The target was adenosylmethionine decarboxylase from Chloroflexota, possibly a single domain of it: MLHVMLDLYGCNAELLADEALLRQVLNEYPTRIGMVKVSPVELRDIKTSNPLDDGFSGFVIIATSHISLHAWPPYGMVNIDIFSCEDFDAQETIIYAQTMFQTDDVEIHAVERALRSPRMSTKLAMQR

The starting design was a minibinder of 79 residues: NKKSRKRIKKELAEQYEALSPISEEVREKAYNAMKELKAAEAANSPDVEEKRAVAKMYRERFFRLRRQLAEIKEQYDAQ

Co-folded model of the target and the binder:
């Protein structure tokens, strides 16, 4: 199972405060990586006692796991998690994030996990 | 007055609906330009800098279109 974690830096604060854009990202990300949504997007406007911690947190449930994001307008930062029991193209996830958030400053972590899972993608195994 | 505000809201909604497909088209162009750039970087292609400039151009156009849509919505909500 592939787990891709993206941390985007140097993003424009106005884009990260654009709730409609963030909702569009969560709605579209599954299609970009060949996954199917199973629920409406959840997205929350987060206000705390420290305005520097204001931001948005959201996720979408996909048939095989989830996609989440956290946007931090004061810091120009977005954290994205993509986890699935079906294989997906990590490069597609990176390209999409760089396009939507308009930055070239991306920290990338990719981990193969749950290596003993009986739920390995049958689709990719049959394509061999 | 209510009639004037209703007319203004209708005009703003029409502007938004006209601009939204253009924003979507430019987004796809930006995405495809980024794919071409990443492929050129991986291949160490001699046209990498040209591809980078094209990708930057489409991403900047997408950003401007998003700002225009947000401004239209803000005006709509203010009526």
């Amino acid at each position: 199972m592939l787990h891709v974690m993206l941390d985007l830096y140097g993003c424009n604060a106005e884009l990260l405060a654009d709730e409609a854009l963030l909702r569009q990202v969560l709605n579209e990300y599954p299609t970009r990586i060949g996954m199917v949504k199973v629920s409406p997007v959840e997205l929350r406007d987060i206000k705390t006692s420290n305005p520097l911690d204001d931001g948005f947190s959201g996720f979408v449930i996909i048939a095989t796991s989830h996609i989440s994001l956290h946007a931090w307008p004061p810091y120009g930062m977005v954290n994205i998690d993509i986890f699935s029991c079906e294989d997906f193209d990590a490069q597609e996830t990176i390209i999409y994030a760089q396009t939507m958030f308009q930055t070239d400053d991306v920290e990338i972590h990719a981990v193969e996990r749950a290596l003993r899972s009986p739920r390995m993608s049958t689709k990719l195994a049959m394509q061999r | 007055n209510k009639k004037s505000r209703k007319r203004i809201k209708k005009e703003l909604a029409e502007q938004y609906e006209a601009l939204s497909p253009i924003s979507e088209e430019v987004r796809e162009k930006a995405y495809n330009a980024m794919k071409e750039l990443k492929a050129a970087e991986a291949a160490n292609s001699p046209d990498v800098e040209e591809k980078r400039a094209v990708a930057k151009m489409y991403r900047e156009r997408f950003f401007r279109l998003r700002r225009q849509l947000a401004e239209i919505k803000e005006q709509y909500d203010a009526q």

The site on the target was mostly helical. Leu15, Leu21, Ile95, Tyr96 and Met100 offered nonpolar surface, among polar residues such as Gln24, Gln98 and Gln102. Its charged residues were acidic (Glu14, Asp18, Glu28, Glu92 and Asp104), apart from Arg32. The binder met this site with two helices. All structures and binding outcomes described here were computed, not measured.

## Design 1: Arg66 to Glu

Arg66, on the binder's second helix, formed a salt bridge with target Asp18 and lay against Leu21. Changing it to Glu sharply reduced predicted binding. The model could not place the binder reliably, probably because an attraction to Asp18 had become a repulsion.

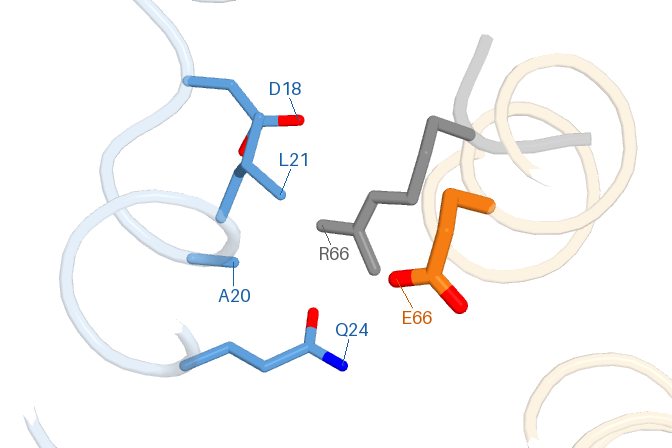
Arg66 to Glu near target Asp18 and Leu21, with the old side chain gray, the new one orange and target residues blue. Only one of the repeated predictions is pictured each time, with dashes for its possible hydrogen bonds; the description keeps to bonds found in a majority of the models.

## Design 2: Phe63 to Ser

Phe63, also on the second helix, rested against target Asn12, Leu15 and Gln102. With Ser there, predicted binding was greatly improved, and this became the best design so far. Ser63 only grazed Asn12 and Gln102, while binder Phe62 gained contact with target Leu21. Removing the bulky ring may have let the helix settle better.

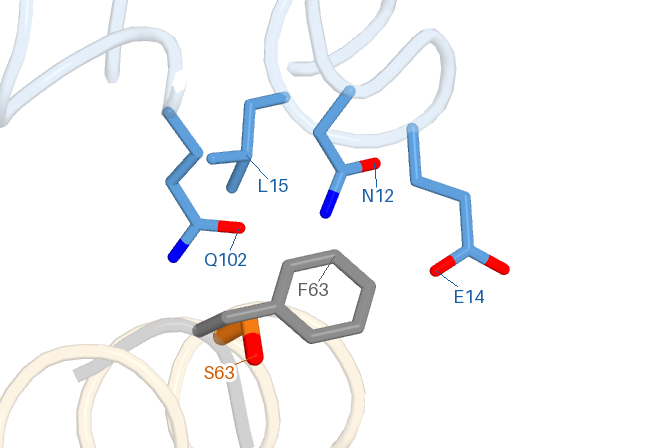
Phe63 to Ser, with target Asn12, Leu15 and Gln102.

## Design 3: Tyr31 to Trp, Arg59 to Met, Phe62 to Gln

On the binder's first helix, Tyr31 touched target Arg32, Ile95 and Tyr96. On the second, Arg59 met target Gln102, and Phe62 met Leu15, Leu21 and Met100. Replacing all three made binding far less likely, by the model, and no reliable complex emerged. Disrupted aromatic packing was a plausible cause, though no single change could be blamed.

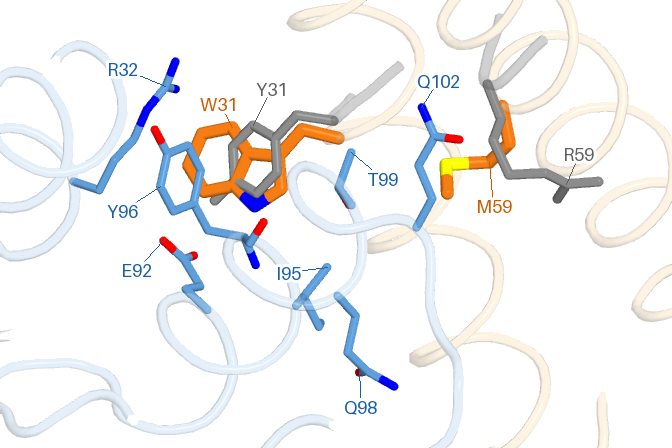
Tyr31 to Trp and Arg59 to Met, with target Arg32, Ile95, Tyr96 and Gln102.

## Design 4: Glu24 to Asn

Binder Glu24, on the first helix, made a hydrogen bond to target Gln24. The Asn variant was predicted to bind more tightly and was carried forward. Asn made the same bond, so the contacts did not explain the gain. Shedding a negative charge near a largely acidic site may have helped.

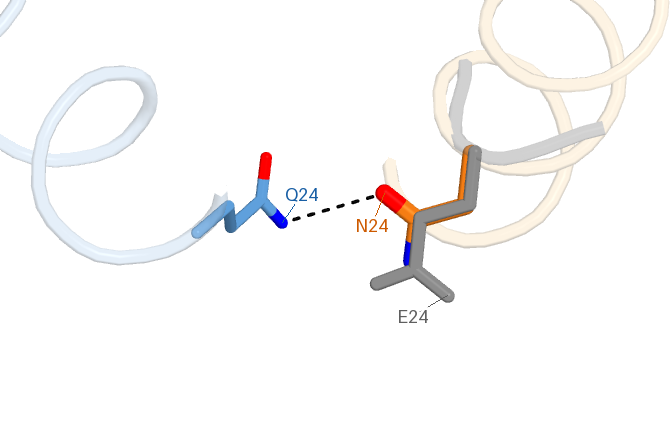
Binder Glu24 to Asn, beside target Gln24.

## Design 5: Tyr31 to Glu

The ring of binder Tyr31 lay against target Arg32, Ile95 and Tyr96. Glu in its place was predicted to be severely damaging, leaving no dependable binding arrangement. Although Glu could in principle pair with Arg32, it probably could not replace the ring's broad nonpolar contact.

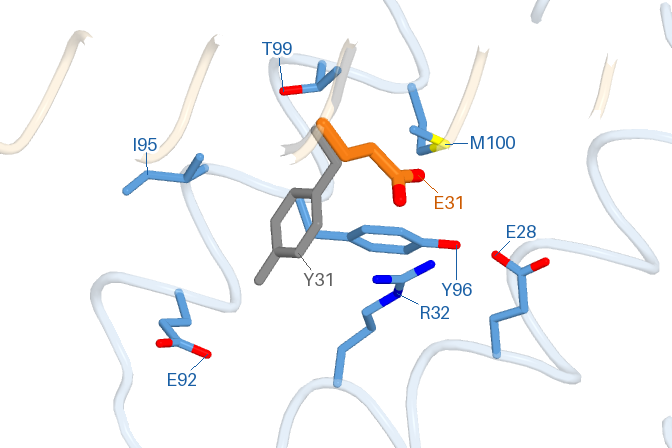
Tyr31 to Glu, laid onto the earlier design's pose, with target Arg32, Ile95 and Tyr96.

## Design 6: Met34 to Arg

Met34, on the binder's first helix, touched target Ile95. Predicted binding was essentially unchanged with Arg, and the change was not kept. Arg34 lay along target Ile95, Gln98 and Thr99, hydrogen-bonded to Gln98 and formed a salt bridge with Asp104. The cost of drawing charged groups out of water may have offset these contacts.

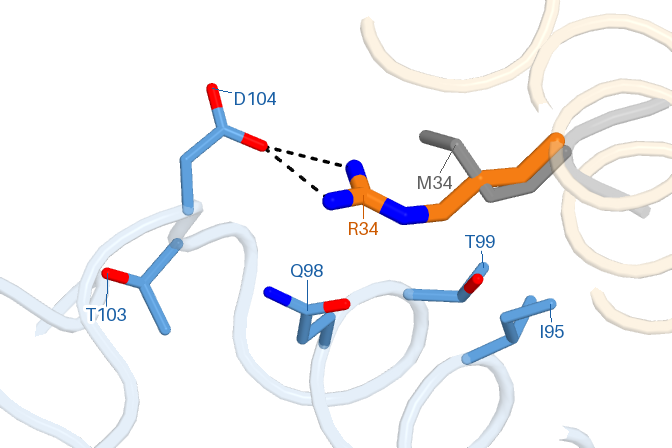
Met34 to Arg, with target Ile95, Gln98, Thr99 and Asp104.

## Design 7: Arg59 to Ala

Binder Arg59 leaned on target Gln102 and also hydrogen-bonded to it through the binder's backbone. Ala was predicted to be tolerated, without displacing the best design so far. The backbone bond survived, and binder Phe62 gained contact with target Leu15. The long side chain apparently contributed little.

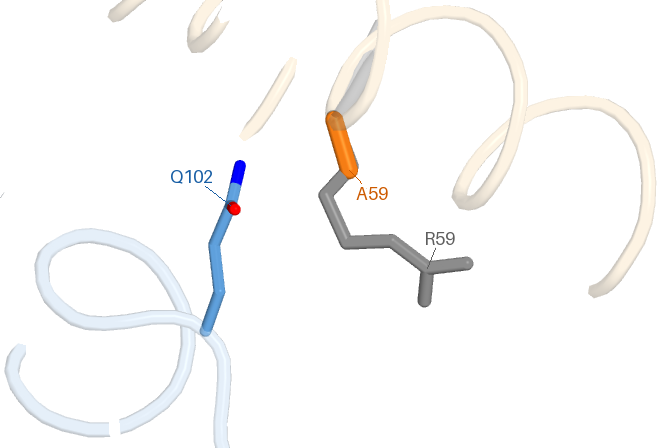
Arg59 to Ala, beside target Gln102.

## Design 8: Arg27 to Lys

Arg27, on the binder's first helix, formed a salt bridge with target Glu28, hydrogen-bonded to Gln24 and touched Met100. The Lys variant was predicted to bind much more weakly. Lys kept the salt bridge and the Met100 contact, but lost Gln24 and brought its charge close to target Arg32. Where the charge sat seemed to matter.

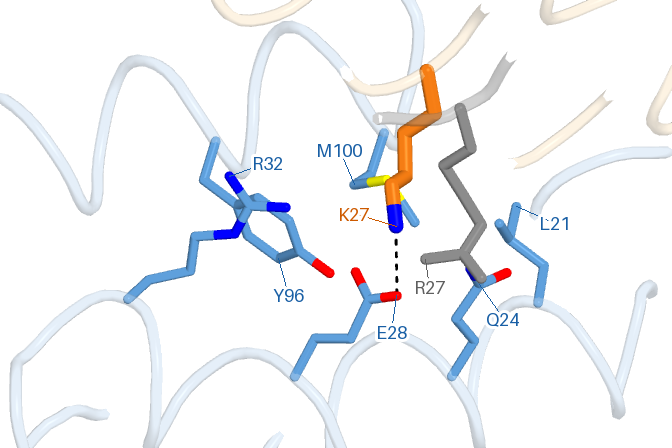
Arg27 to Lys, with target Gln24, Glu28, Arg32 and Met100.

## Design 9: Ser63 to Leu

Binder Ser63 made only glancing contact with target Asn12 and Gln102. Leu left predicted binding about the same, so Ser stayed. Leu63 rested on target Leu15, which suggested that the position could accept a nonpolar side chain and that the trouble with Phe had been its larger, rigid ring.

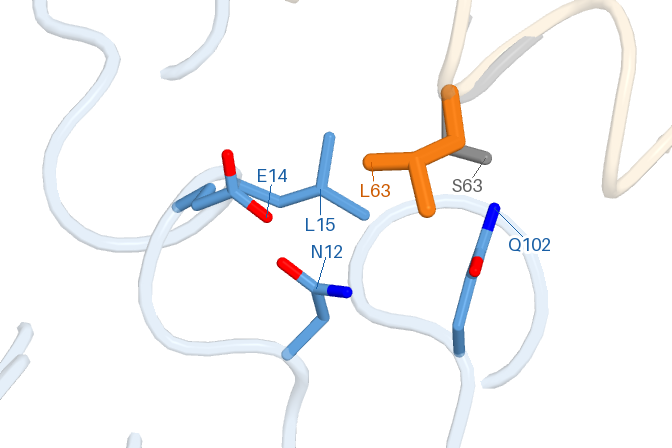
Ser63 to Leu, with target Asn12, Leu15 and Gln102.

## Design 10: Met34 to Ile

Binder Met34, which touched target Ile95, was changed to the similarly sized Ile. Predicted binding was greatly reduced. Ile34 met target Thr99 instead, while binder Tyr31 lost contact with target Arg32 and binder Phe62 with target Met100. Branching close to the backbone may have shifted the binder in a way that flexible Met and Arg did not.

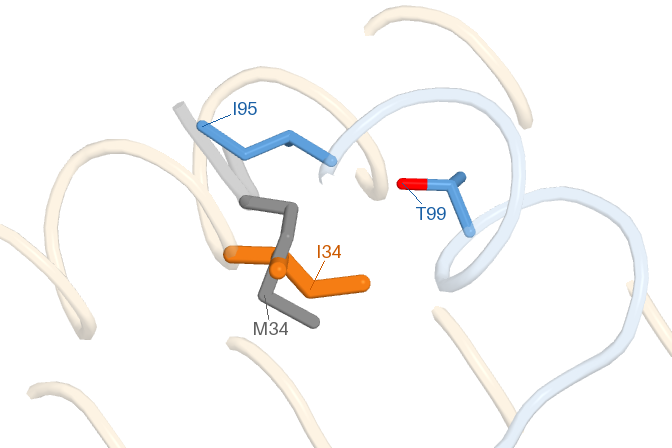
Met34 to Ile, with target Ile95 and Thr99.

## Design 11: Arg27 to Tyr

Tyr replaced binder Arg27, the partner of target Gln24, Glu28 and Met100. By the model, this design was less likely to bind. The ring lay against target Tyr96, Thr99 and Met100 and hydrogen-bonded to the backbone of Tyr96. These contacts apparently did not make up for those lost with Gln24 and Glu28.

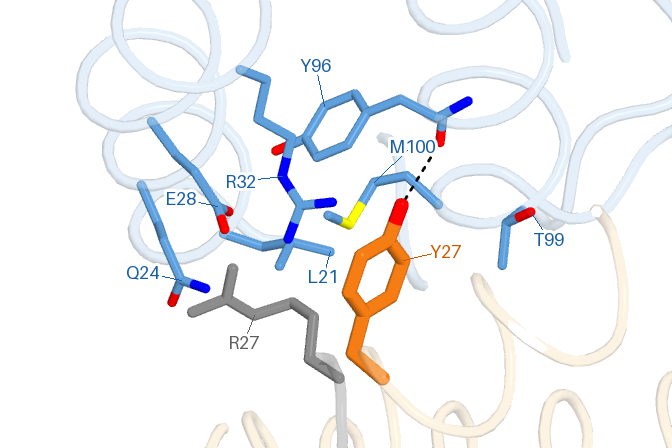
Arg27 to Tyr, with target Glu28, Tyr96, Thr99 and Met100.

## Design 12: Arg66 to Gln

In the best design so far, Arg66 lay across target Leu15 and Leu21 and paired with Asp18. Gln was predicted to be highly damaging, and the binder's placement became uncertain. Since Gln is neutral, repulsion alone seemed insufficient to explain this position's sensitivity. The salt bridge or Arg's reach probably mattered too.

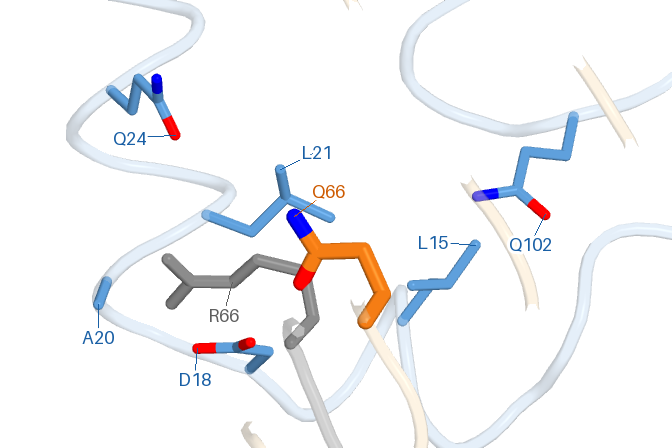
Arg66 to Gln, with target Leu15, Asp18 and Leu21.

## Design 13: Glu28 to Lys, Met34 to Arg, Phe62 to Ser

Binder Glu28 formed a salt bridge with target Arg32, Met34 touched target Ile95, and Phe62 covered target Leu21 and Met100. Together the changes strongly reduced predicted binding, yielding no trustworthy complex. Arg34 had been tolerated alone, so suspicion fell on the charge reversal, the lost ring or both.

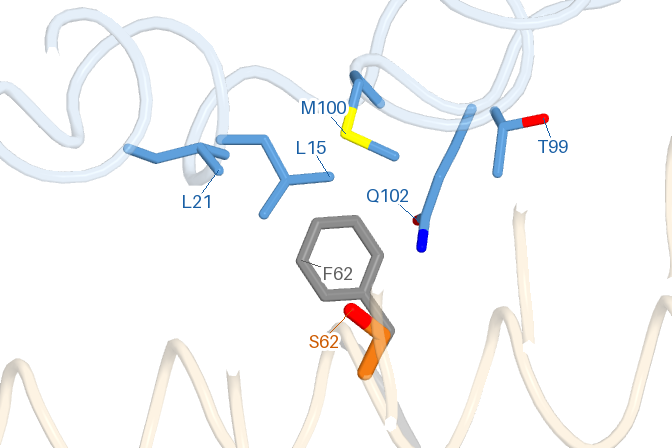
Phe62 to Ser, laid onto the earlier design's pose, with target Leu15, Leu21 and Met100.

## Design 14: Arg27 to Met, Tyr31 to Phe, Phe62 to Tyr

Binder Arg27 contacted target Gln24, Glu28 and Met100; Tyr31 met target Arg32, Ile95 and Tyr96; and Phe62 met target Leu21 and Met100. The combination was predicted to bind far more weakly. Met27 touched target Tyr96, Thr99 and Met100, Phe31 kept Ile95 and Tyr96, and Tyr62 moved to target Gln102. Binder Arg67 lost its salt bridge with target Glu14. A displaced second helix was one possible cause, but the changes were not separated.

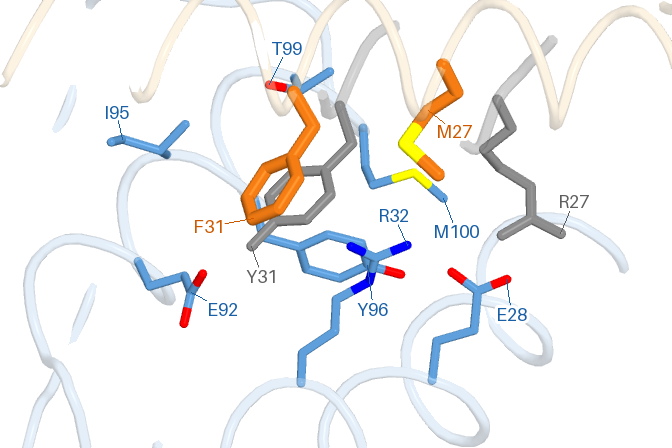
Tyr31 to Phe and Arg27 to Met, with target Ile95, Tyr96, Thr99 and Met100.

## Design 15: Arg66 to Lys

This change preserved the positive charge of binder Arg66, next to target Leu15, Asp18 and Leu21. The model found binding much less likely and settled on no clear arrangement. Charge alone seemed inadequate, perhaps because Lys is shorter and lacks Arg's flat, hydrogen-bonding guanidinium group.

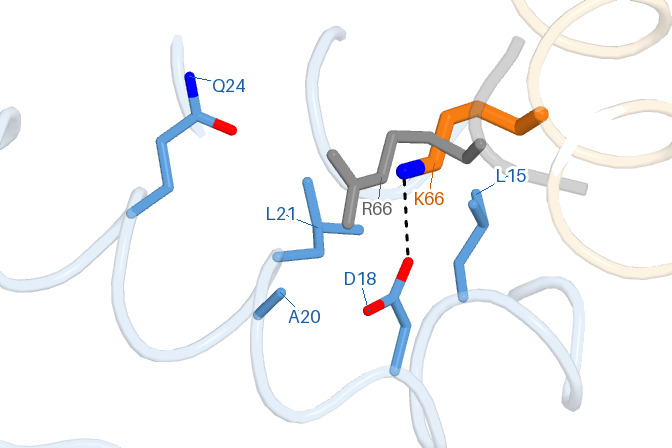
Arg66 to Lys, with target Leu15, Asp18 and Leu21.

## Design 16: Arg67 to Asn

Arg67, on the binder's second helix, formed a salt bridge with target Glu14. With Asn, predicted binding fell steeply. Asn67 still hydrogen-bonded to Glu14, suggesting that a short, neutral partner was a poor substitute for the charge pair.

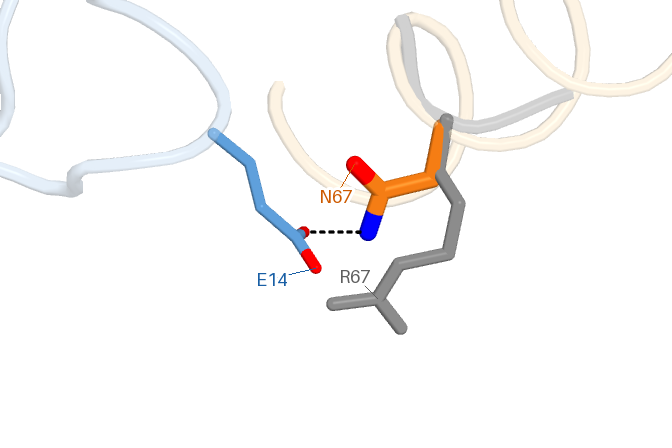
Arg67 to Asn, beside target Glu14.

## Design 17: Arg66 to Met

Met offered a long nonpolar chain where binder Arg66 touched target Leu15 and Leu21 and paired with Asp18. The change was predicted to be very damaging, and no convincing complex was modelled. Met might suit the leucines, but its inability to pair with Asp18 was the likely problem.

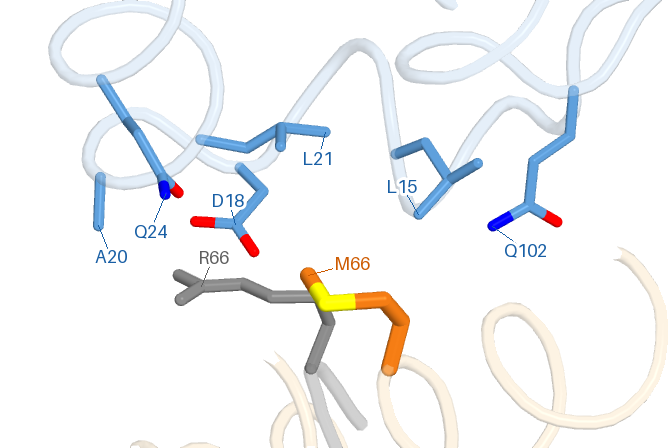
Arg66 to Met, with target Leu15, Asp18 and Leu21.

## Design 18: Arg27 to Met, Met34 to Arg, Arg59 to Ala

Binder Arg27 engaged target Gln24, Glu28 and Met100, Met34 touched target Ile95, and Arg59 leaned on target Gln102. Changing all three improved predicted binding, and they were kept.

Met27 lay against target Tyr96 and Met100. Arg34 touched target Ile95 and Gln98, hydrogen-bonded to the backbones of Gln98 and Thr103, and paired with Asp104. Ala59 retained its backbone bond. Binder Lys35 and Lys38 also gained polar contacts with target Glu92 and Gln98, respectively. Arg34 and Ala59 had each made little difference alone, and Met27 was never tried alone, so the gain could be credited only to the combination.

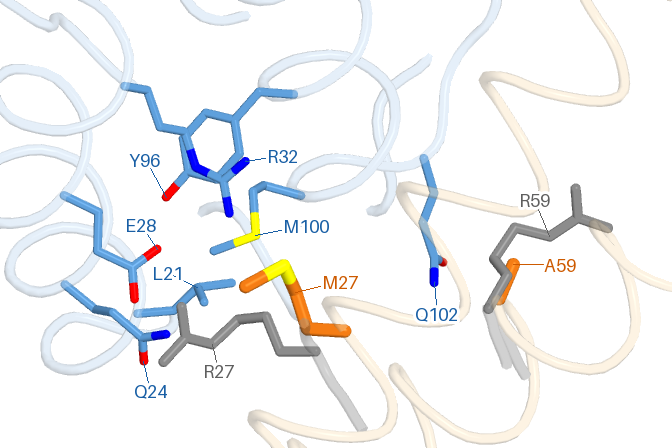
Arg27 to Met and Arg59 to Ala, with target Glu28, Tyr96, Met100 and Gln102.

## What this target wants from a binder

Design 18 was the best overall, predicted to bind far more tightly than the start. It carried Asn24, Met27, Arg34, Ala59 and Ser63.

Its sequence was: NKKSRKRIKKELAEQYEALSPISNEVMEKAYNARKELKAAEAANSPDVEEKRAVAKMYAERFSRLRRQLAEIKEQYDAQ

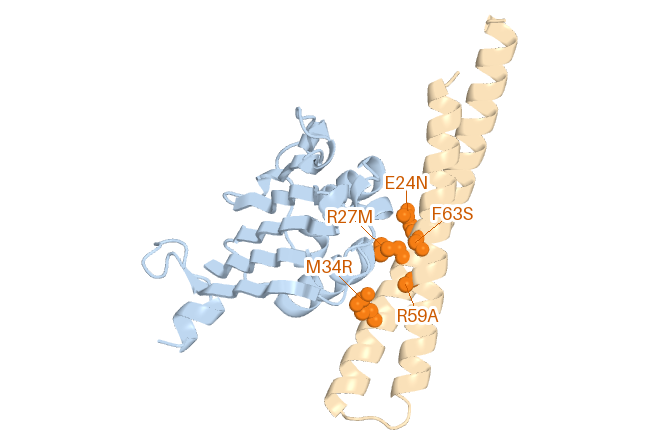
The final complex, with the target pale blue, the binder pale orange and side chains that differ from the start as orange spheres.

On the binder's second helix, the predictions favored Arg66 across target Leu15, Leu21 and Asp18, where Glu, Gln, Lys and Met all fared far worse. They also favored Arg67 paired with target Glu14. Phe62 covered target Leu15, Leu21 and Met100 and appeared worth keeping, although it was only replaced alongside other changes. Position 63 did better with Ser or Leu than with Phe, and Ala sufficed at 59, where the backbone made the hydrogen bond.

On the first helix, the predictions favored Tyr31 against target Ile95 and Tyr96, neutral Asn over Glu at 24, and a long, flexible Met or Arg at 34. Position 27 suited Arg, or Met when accompanied by Arg34 and Ala59. Binder Glu28 and Lys35 complemented target Arg32 and Glu92, though neither was tested alone.

The predictions argued against acids at binder positions 31 and 66, Tyr at 27, and several seemingly mild swaps: Arg to Lys at 27 or 66, and Met to Ile at 34. At this site, matching charge or nonpolar character appeared to be insufficient without suitable reach and shape.